# Reading an antibody interface on VexR

The surface this antibody Fv covers is mostly helical, with a hydrophobic patch set among arginines, glutamates and glutamines, and loops at its edges. It belongs to Shewanella VexR, the transcriptional repressor of a multidrug/detergent efflux pump. All structures and binding effects here are computed, not measured, and may be mistaken.

Target sequence: MDSKRDLILRSAEKIIATEGLHNLSMQKLAVDAGVAAGTIYRYFKDKEDLIIKLRKDVLQQIASKLLENIDEGSFDEKFRRLWFNIVELGREQSHANLSFAQYSHLPGVDAPEHQAFEREIFQPLHQLFEQAKGQGVIQPLNNALLFSIAFEPAVAIAKRLRRGHLQCTEHEIQQACELCLQAISVTL

Starting antibody: VH: EVQLVQSGAEVKKPGESLKISCKGSGYGSKAIVPGWVRQMPGKGLEWMGMISRILSKIYYSEKFKVQVTISADKSISTAYLQWSSLKASDTAMYYCARSNFYNFLVYFYWGQGTLVTVSS VL: DIVMTQTPLSLSVTPGQPASISCRSSQSVLYNNSTNDLHWYLQKPGQSPQLLIYEASNRASGVPDRFSGSGSGTDFTLKISRVEAEDVGVYYCMQNLQPPFTFGQGTKVEIK

In silico complex, binder last:
């Protein structure tokens, strides 16, 4: 039961990644997943329901990759690990999985209930930043502002690297990470 | 802690192909830039090249650029050094090395080495 | 390519006496006017290399305080205040300012 649901979700993800959302149909999905069309409807009411469940599943996989090893080391070590995970994830070429850019364009990602779900999934990151603020390590700003200052540059760098619009050295990419960390740090 | 385990010693004949491996494990190993270092018998250390996962780039010392191929698996947990046609002059110890998160280009971690012997 | 030149190439030291190894680069290895991309490694007999000093003067974890590094730009020195039997091996400097990264020739340290 769970394996069939997962097969269907993986097939939908692949179709959207390679052919686009408008080319996704329940019939095509059944063929690609290797299941009967009736089996699709046991798990998903319609295409809209499928998209809702897919964006949650994809977000969980994105969060798992971004937060890999996030619970080890100092705040600075955790920050650098996350920052480079964001660059790496943002550079990935889409093969059979949705890229972060493709995920961000799915219908409904800006809906209030999905935004609440995002906050729940990224709760470890929120806790990390609240602890760092409590310890006086980073600026006592709203977490959304801190994330915008520290991590949106990594997203932008990843996009430029993916498109071939940025050439840089190993020293330069490391320095970019340190500049982002410095921007939110409490300077003595 | 990062640990680097290399594949075992190899005895080969000139003209044969060879691929040796270096597997990293431990926390943070996936983001670490792997490099390769050669040491010919009784000689010093020679930097061969490295892989940057972050920049999707492979750097070679000019001396080795056409002699070997450096690669890694998708997760970069295992790095490879490969020859299509070995020569007797390829007889050497080959080390893999990796950085930490703070000094991506400084080799804090070293494998045990792989001895490659090429003789008729 | 940045050429790294070590002197001396061989050093024979009485136990408990100081030792000093020089490393000279063909061009400055100072990055962004702040960080010297010069590192020191020790290869003990039959072992893999191990990091001693990174960025000219920082001791790696577990390295005794009798090891110290100094210098900037093109001229660098590794000092051992009191050589011990376990310090025997070949010492290398290395630059990582730019590819290709390069090692010095090595300095073999022996006990008299």
């Amino acid at each position: 039961m769970d394996s069939k649901r997962d097969l269907i979700l993986r097939s939908a993800e692949k179709i959207i990644a390679t052919e686009g959302l408008h080319n996704l149909s329940m019939q095509k999905l059944a063929v690609d997943a290797g299941v009967a069309a009736g089996t699709i409807y046991r798990y998903f009411k319609d295409k809209e329901d499928l998209i809702i469940k897919l964006r949650k599943d994809v977000l969980q996989q994105i969060a798992s990759k971004l937060l890999e090893n996030i619970d080890e080391g100092s705040f600075d070590e955790k920050f650098r690990r996350l920052w480079f995970n964001i660059v790496e994830l943002g550079r990935e070429q889409s093969h059979a999985n949705l890229s972060f850019a493709q995920y961000s364009h799915l219908p409904g990602v800006d809906a209030p209930e999905h935004q609440a779900f995002e906050r729940e999934i990224f709760q470890p990151l929120h806790q990390l930043f609240e602890q760092a603020k409590g310890q006086g390590v980073i600026q006592p700003l709203n977490n959304a502002l801190l994330f915008s200052i520290a991590f949106e540059p990594a997203v932008a760098i990843a996009k430029r690297l993916r498109r071939g619009h940025l050439q840089c050295t190993e020293h330069e990419i490391q320095q970019a990470c340190e500049l982002c960390l410095q921007a939110i740090s409490v300077t003595l | 802690e990062v640990q680097l385990v290399q594949s075992g010693a190899e005895v080969k004949k000139p003209g044969e192909s060879l691929k040796i491996s270096c597997k990293g494990s431990g926390y943070g190993s996936k983001a670490i830039v792997p490099g390769w270092v050669r040491q010919m018998p009784g000689k010093g250390l020679e930097w061969m090249g490295m892989i940057s996962r972050i920049l999707s780039k492979i750097y070679y010392s000019e001396k080795f650029k056409v002699q070997v191929t450096i690669s890694a698996d998708k997760s970069i947990s295992t790095a490879y050094l490969q020859w299509s046609s070995l020569k007797a002059s390829d007889t050497a110890m080959y080390y893999c090395a990796r950085s930490n998160f703070y000094n991506f280009l400084v080799y804090f971690y070293w494998g045990q080495g792989t001895l490659v012997t090429v003789s008729s | 390519d940045i050429v790294m030149t070590q002197t001396p190439l061989s050093l024979s030291v009485t136990p408990g006496q100081p030792a000093s190894i020089s490393c000279r680069s063909s061009q400055s290895v100072l990055y962004n006017n702040s960080t010297n991309d010069l590192h020191w490694y020790l290869q003990k007999p039959g072992q893999s290399p191990q990091l001693l000093i990174y960025e000219a003067s920082n001791r790696a974890s577990g390295v005794p305080d009798r090891f110290s590094g100094s210098g900037s730009g093109t001229d660098f020195t590794l000092k051992i205040s009191r050589v011990e039997a376990e310090d025997v091996g070949v010492y290398y400097c290395m630059q990582n300012l730019q590819p290709p990264f390069t090692f010095g020739q090595g300095t073999k340290v022996e006990i008299k």

Numbering is sequential along each chain, not by an antibody scheme. Each variant is built from and compared with the working design, the best one so far.

## The heavy-chain loops

The starting antibody has no reliable placement on VexR, so its contacts are unknown. What does heavy-chain R53Q+S56T+F104D do to it? The variant is predicted to bind worse and is set aside. It cannot be placed reliably either, so contacts offer no explanation, and no single substitution can be blamed.

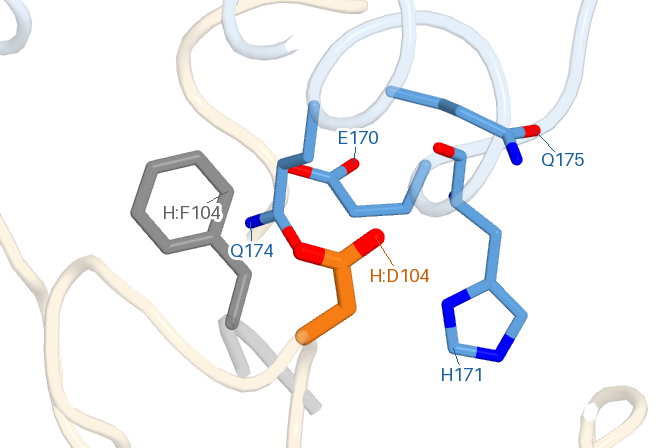
Heavy-chain F104D near target E170, H171, Q174 and Q175, with the old binder laid onto the new pose (old side chain gray, new one orange, target residues blue). These views use one predicted model apiece and draw its polar contacts as dashes; the text follows the consensus of the predictions, so the two can differ.

What about heavy-chain F101Y, which adds a hydroxyl to a CDR-H3 ring with no assignable contacts? The modelled interface improves, and this becomes the working design. The antibody now has a defined pose, with heavy-chain Y101 against target R80, R81 and F84. Tyrosine may suit this spot because it offers a ring for packing and a polar tip for the charged surroundings.

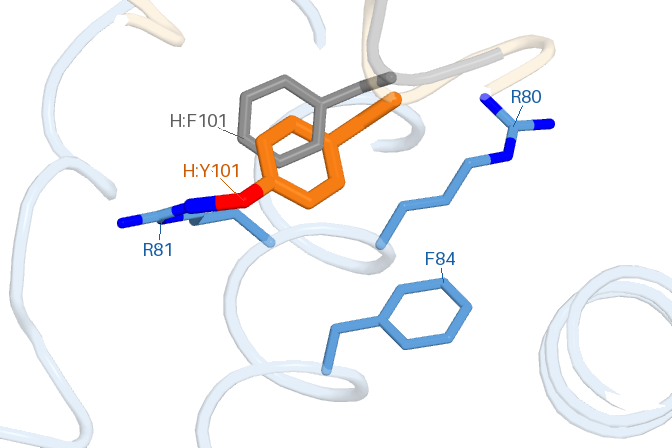
Heavy-chain F101Y with target R80, R81 and F84.

In CDR-H1, heavy-chain I32 makes no consistent contact with VexR. Does moving its branch point with I32L matter? Predicted binding is about the same, and the working design keeps isoleucine. The leucine reaches target F84, heavy-chain Y27 meets target R81, and heavy-chain K30 forms a salt bridge with target E88. New contacts need not add up to a predicted gain.

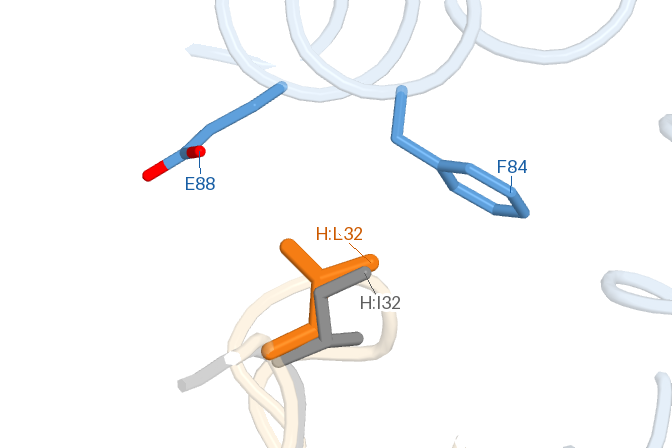
Heavy-chain I32L with target F84 and E88.

## CDR-H2 and the hydrophobic patch

Heavy-chain I54 rests against target F84, E88 and I173 and makes a backbone hydrogen bond to target R91. How does I54Y fare? It is predicted to bind far worse, and the pose becomes uncertain. A long, rigid ring probably fits poorly in the space that isoleucine occupies.

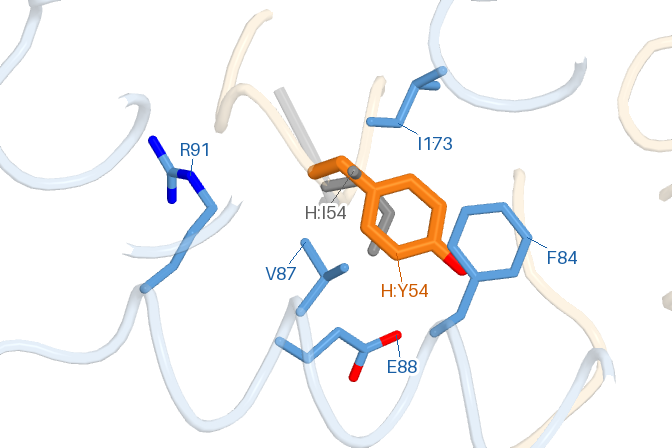
Heavy-chain I54Y laid onto the earlier pose, among target F84, V87, E88, R91 and I173.

Next door, heavy-chain L55 lies against target L161, C168, T169 and E170. What follows from L55I, which keeps the same atoms? The result is a large predicted loss, with no dependable placement left. Since size and hydrophobicity hardly change, shape is the likely cause: isoleucine branches next to the backbone and may disturb the loop or its fit.

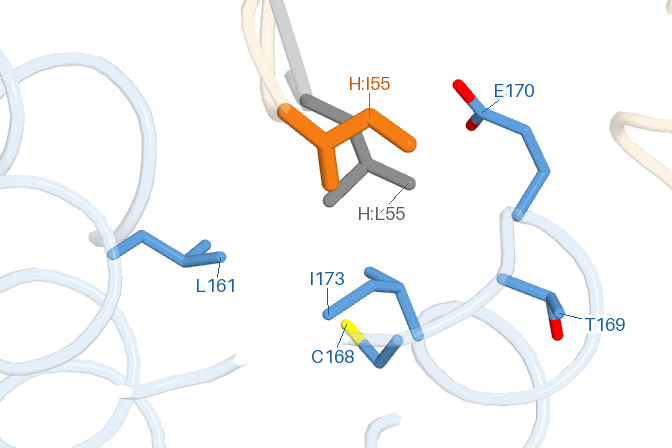
Heavy-chain L55I with target L161, C168, T169, E170 and I173.

Heavy-chain K30 forms a salt bridge with target E68, heavy-chain I54 sits on the patch around target F84, and heavy-chain K57 grazes target C168. What happens with K30E+I54R+K57Y? The modelled interface deteriorates sharply and loses its defined pose. Reversing a paired charge and putting arginine on a hydrophobic patch are both plausible costs, but this variant cannot separate them.

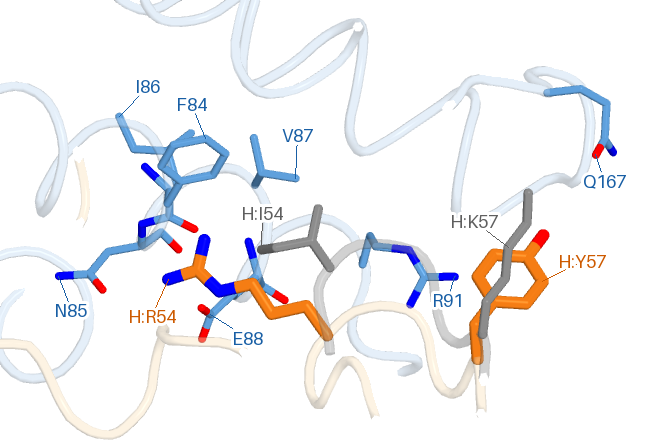
Heavy-chain I54R+K57Y laid onto the earlier pose, near target F84, V87, E88, R91 and Q167.

## The light chain and CDR-H3

Heavy-chain V33 only brushes target E170. Light-chain Y31 leans on target H171 and hydrogen-bonds to target Q175, while light-chain N96 makes a backbone hydrogen bond to that same histidine. Where does heavy-chain V33S with light-chain Y31F+N96D lead? It is predicted to destabilize the complex, and its contacts become uncertain. Phenylalanine lacks the hydroxyl for the glutamine bond, which may contribute, though the other substitutions could matter too.

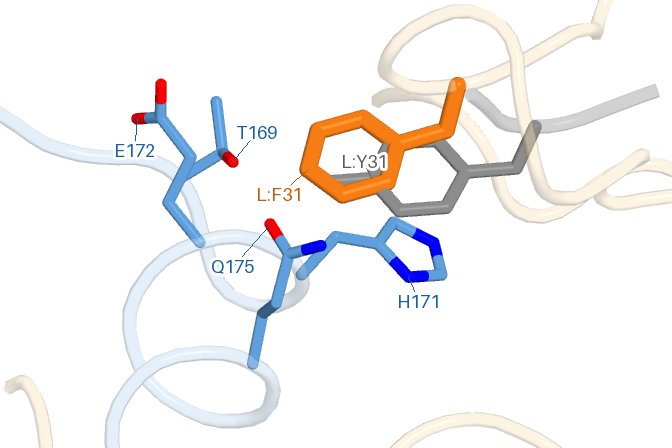
Light-chain Y31F with target T169, H171, E172 and Q175.

Heavy-chain Y102 hydrogen-bonds to target S74 and lies against target E77 and R80. What does Y102K bring? A large predicted gain makes this the working design. The lysine runs alongside target R80 despite their like charges and makes a backbone hydrogen bond to target Q174, while heavy-chain Y27 gains contact with target R81. The nearby target acids E77 and E178 may offset the repulsion, and a flexible side chain may help the loop settle.

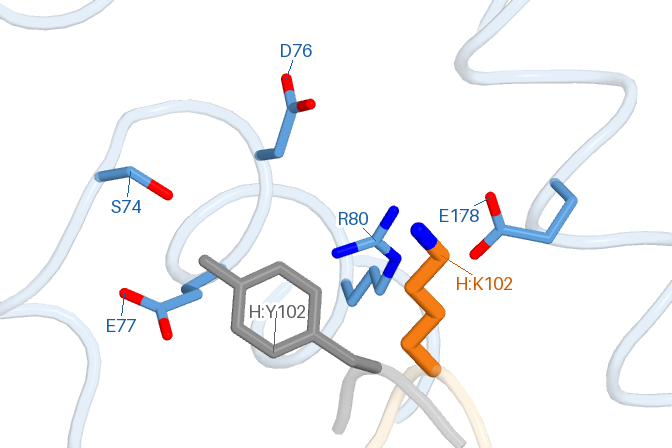
Heavy-chain Y102K with target S74, D76, E77, R80 and E178.

## Around target E170, E88 and F84

Heavy-chain S52 hydrogen-bonds to target E170, heavy-chain K102 contacts target R80 and Q174, and light-chain N96 now only skims target H171. How does heavy-chain S52W+K102Q with light-chain N96S compare? It is predicted to bind far worse, with no reliable pose. Tryptophan may crowd the serine's site and the lysine's charge may be missed, but neither effect is isolated.

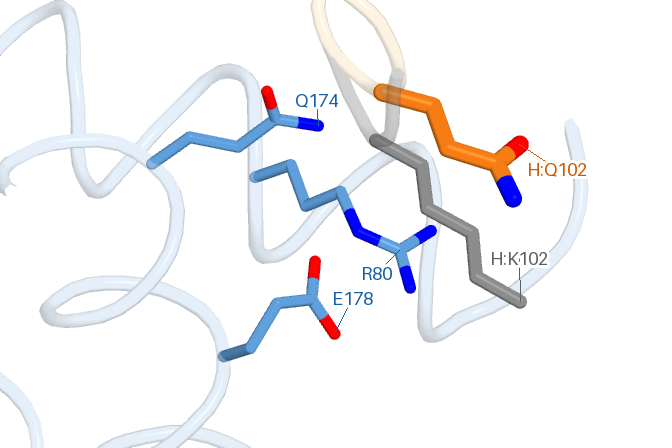
Heavy-chain K102Q with target R80, Q174 and E178.

Heavy-chain R53 forms a salt bridge with target E88. What is the effect of R53Y? The modelled interface is about as good as before, and arginine stays. The tyrosine finds no lasting contact, but heavy-chain K74 now pairs with target E88, which may compensate.

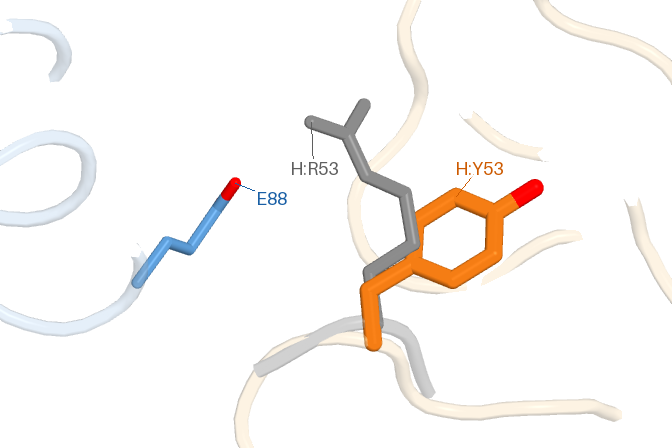
Heavy-chain R53Y with target E88.

In the current working design, heavy-chain I32 already touches target F84. Does I32L behave differently in this setting? Predicted binding is again essentially unchanged, and the substitution is not kept. Leucine touches the same ring, suggesting that either shape serves here.

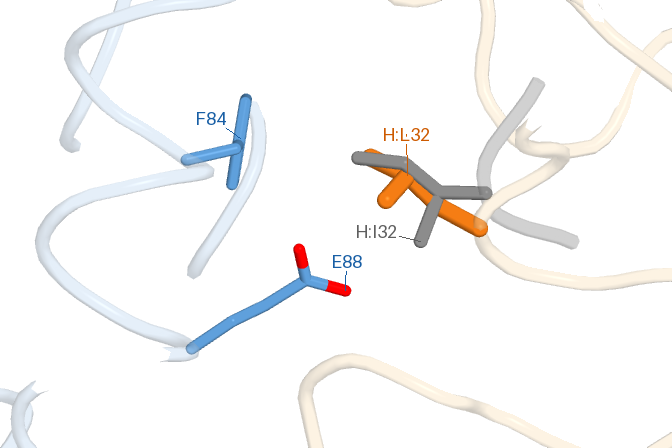
Heavy-chain I32L beside target F84 and E88.

Heavy-chain S52T retains a hydroxyl at the position that hydrogen-bonds to target E170. What difference does its extra methyl make? It is predicted to destabilize the complex greatly, and the antibody no longer has a clear placement. The site probably has little spare room, which also fits the result for the variant containing S52W.

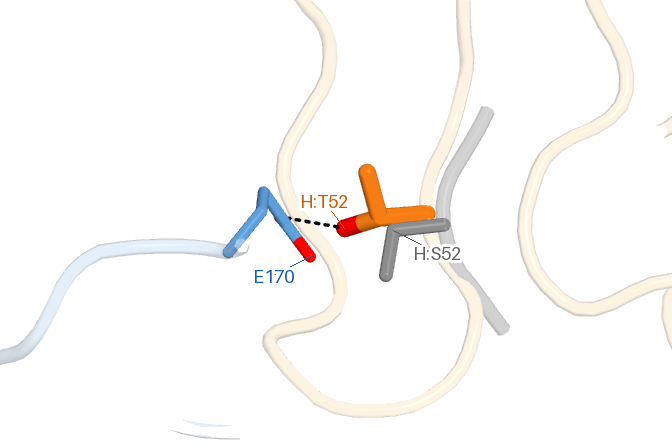
Heavy-chain S52T with target E170.

## Around target H171, R80 and R91

Heavy-chain I32 touches target F84, heavy-chain S99 has no regular target partner, and light-chain D37 hydrogen-bonds to target H171. What comes of heavy-chain I32L+S99G with light-chain D37L? This variant is predicted to bind better, and all three substitutions enter the working design. Heavy-chain L32 keeps the phenylalanine contact, light-chain L37 packs against target H171, and light-chain N96 regains its backbone hydrogen bond to that histidine. Because I32L alone makes little difference, the benefit probably involves one or both of the others, perhaps through packing on the histidine or extra loop freedom from glycine.

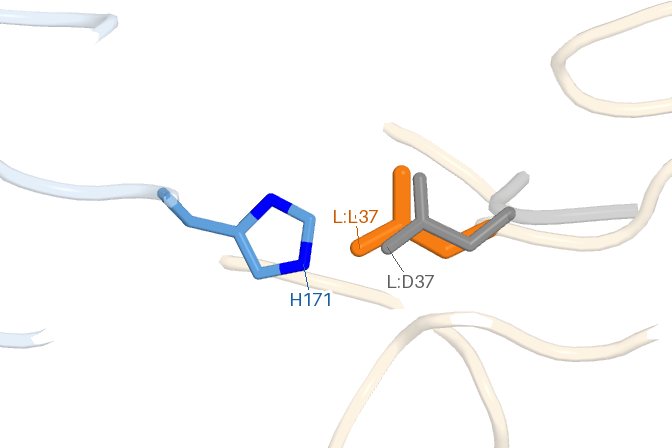
Light-chain D37L with target H171.

Heavy-chain K102 still lies beside target R80, with a backbone hydrogen bond to target Q174. What if K102P removes the charge and stiffens the loop? The modelled interface deteriorates. Proline touches target R80 and E178, and heavy-chain Y27 gains hydrogen bonds to target R81 and the backbone of target E72 and G73. However, the bond to target Q174 disappears, as does the packing of light-chain Y31 on target Q175, and these losses may outweigh the additions.

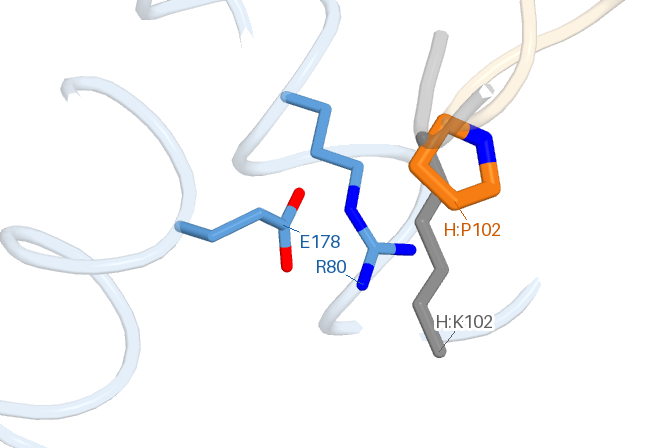
Heavy-chain K102P with target R80 and E178.

And if heavy-chain K102D replaces that lysine beside target R80 with an acid? The outcome is a predicted loss, so lysine remains. Aspartate forms a salt bridge with target R80 and keeps the backbone bond to target Q174, but it also sits close to target E77. The acidic neighbourhood seems to count for more than the single arginine.

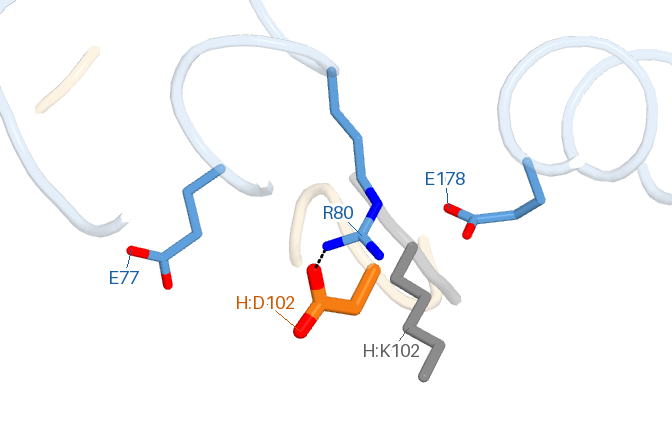
Heavy-chain K102D with target E77, R80 and E178.

Heavy-chain I54 contacts target F84, E88 and I173, with a backbone bond to target R91. How does I54W fare? It is predicted to bind worse. Tryptophan keeps the contacts with target F84 and R91 but loses the others, and light-chain Y31 no longer packs against target Q175. As with tyrosine, a large ring appears to fit less well than a compact aliphatic side chain.

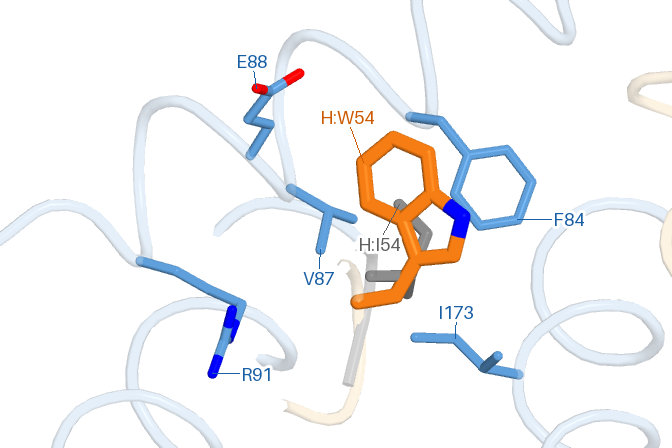
Heavy-chain I54W among target F84, V87, E88, R91 and I173.

## The whole interface

The best design of the series carries heavy-chain I32L+S99G+F101Y+Y102K and light-chain D37L. It is predicted to bind far better than the start, and its interface is modelled with confidence.

Final antibody: VH: EVQLVQSGAEVKKPGESLKISCKGSGYGSKALVPGWVRQMPGKGLEWMGMISRILSKIYYSEKFKVQVTISADKSISTAYLQWSSLKASDTAMYYCARGNYKNFLVYFYWGQGTLVTVSS VL: DIVMTQTPLSLSVTPGQPASISCRSSQSVLYNNSTNLLHWYLQKPGQSPQLLIYEASNRASGVPDRFSGSGSGTDFTLKISRVEAEDVGVYYCMQNLQPPFTFGQGTKVEIK

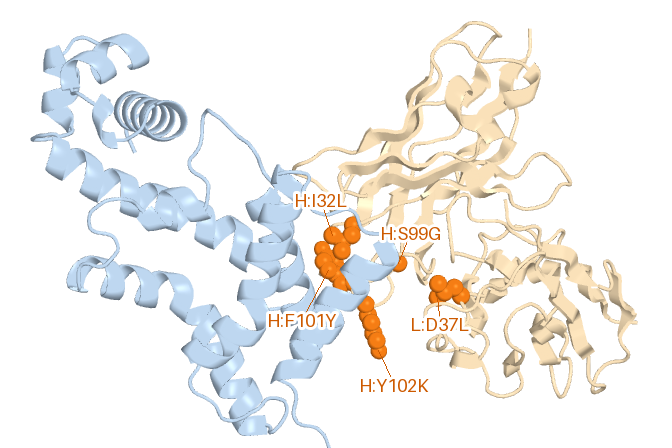
The final complex, with the target pale blue, the binder pale orange and the side chains that differ from the start as orange spheres.

The predictions favor closely fitted hydrophobic side chains around target F84, I173 and L161: isoleucine at heavy-chain 54, leucine at heavy-chain 55, and either at heavy-chain 32. In CDR-H3 they favor tyrosine at heavy-chain 101, against target R80, R81 and F84, and lysine over tyrosine, proline or aspartate at heavy-chain 102.

At target E170, they favor the small hydroxyl side chain of heavy-chain S52, with heavy-chain Y59, F104 and L105 packed around the same glutamate. Light-chain Y31 and L37 cover target H171, and the tyrosine hydrogen-bonds to target Q175, although both positions are varied only in combinations. Target E88 pairs with positive side chains, here heavy-chain K30 and R53, but the arginine appears replaceable.

The predictions argue against large rings at heavy-chain 54, branching next to the backbone at heavy-chain 52 or 55, and choosing a charge to match one target residue without considering its neighbours.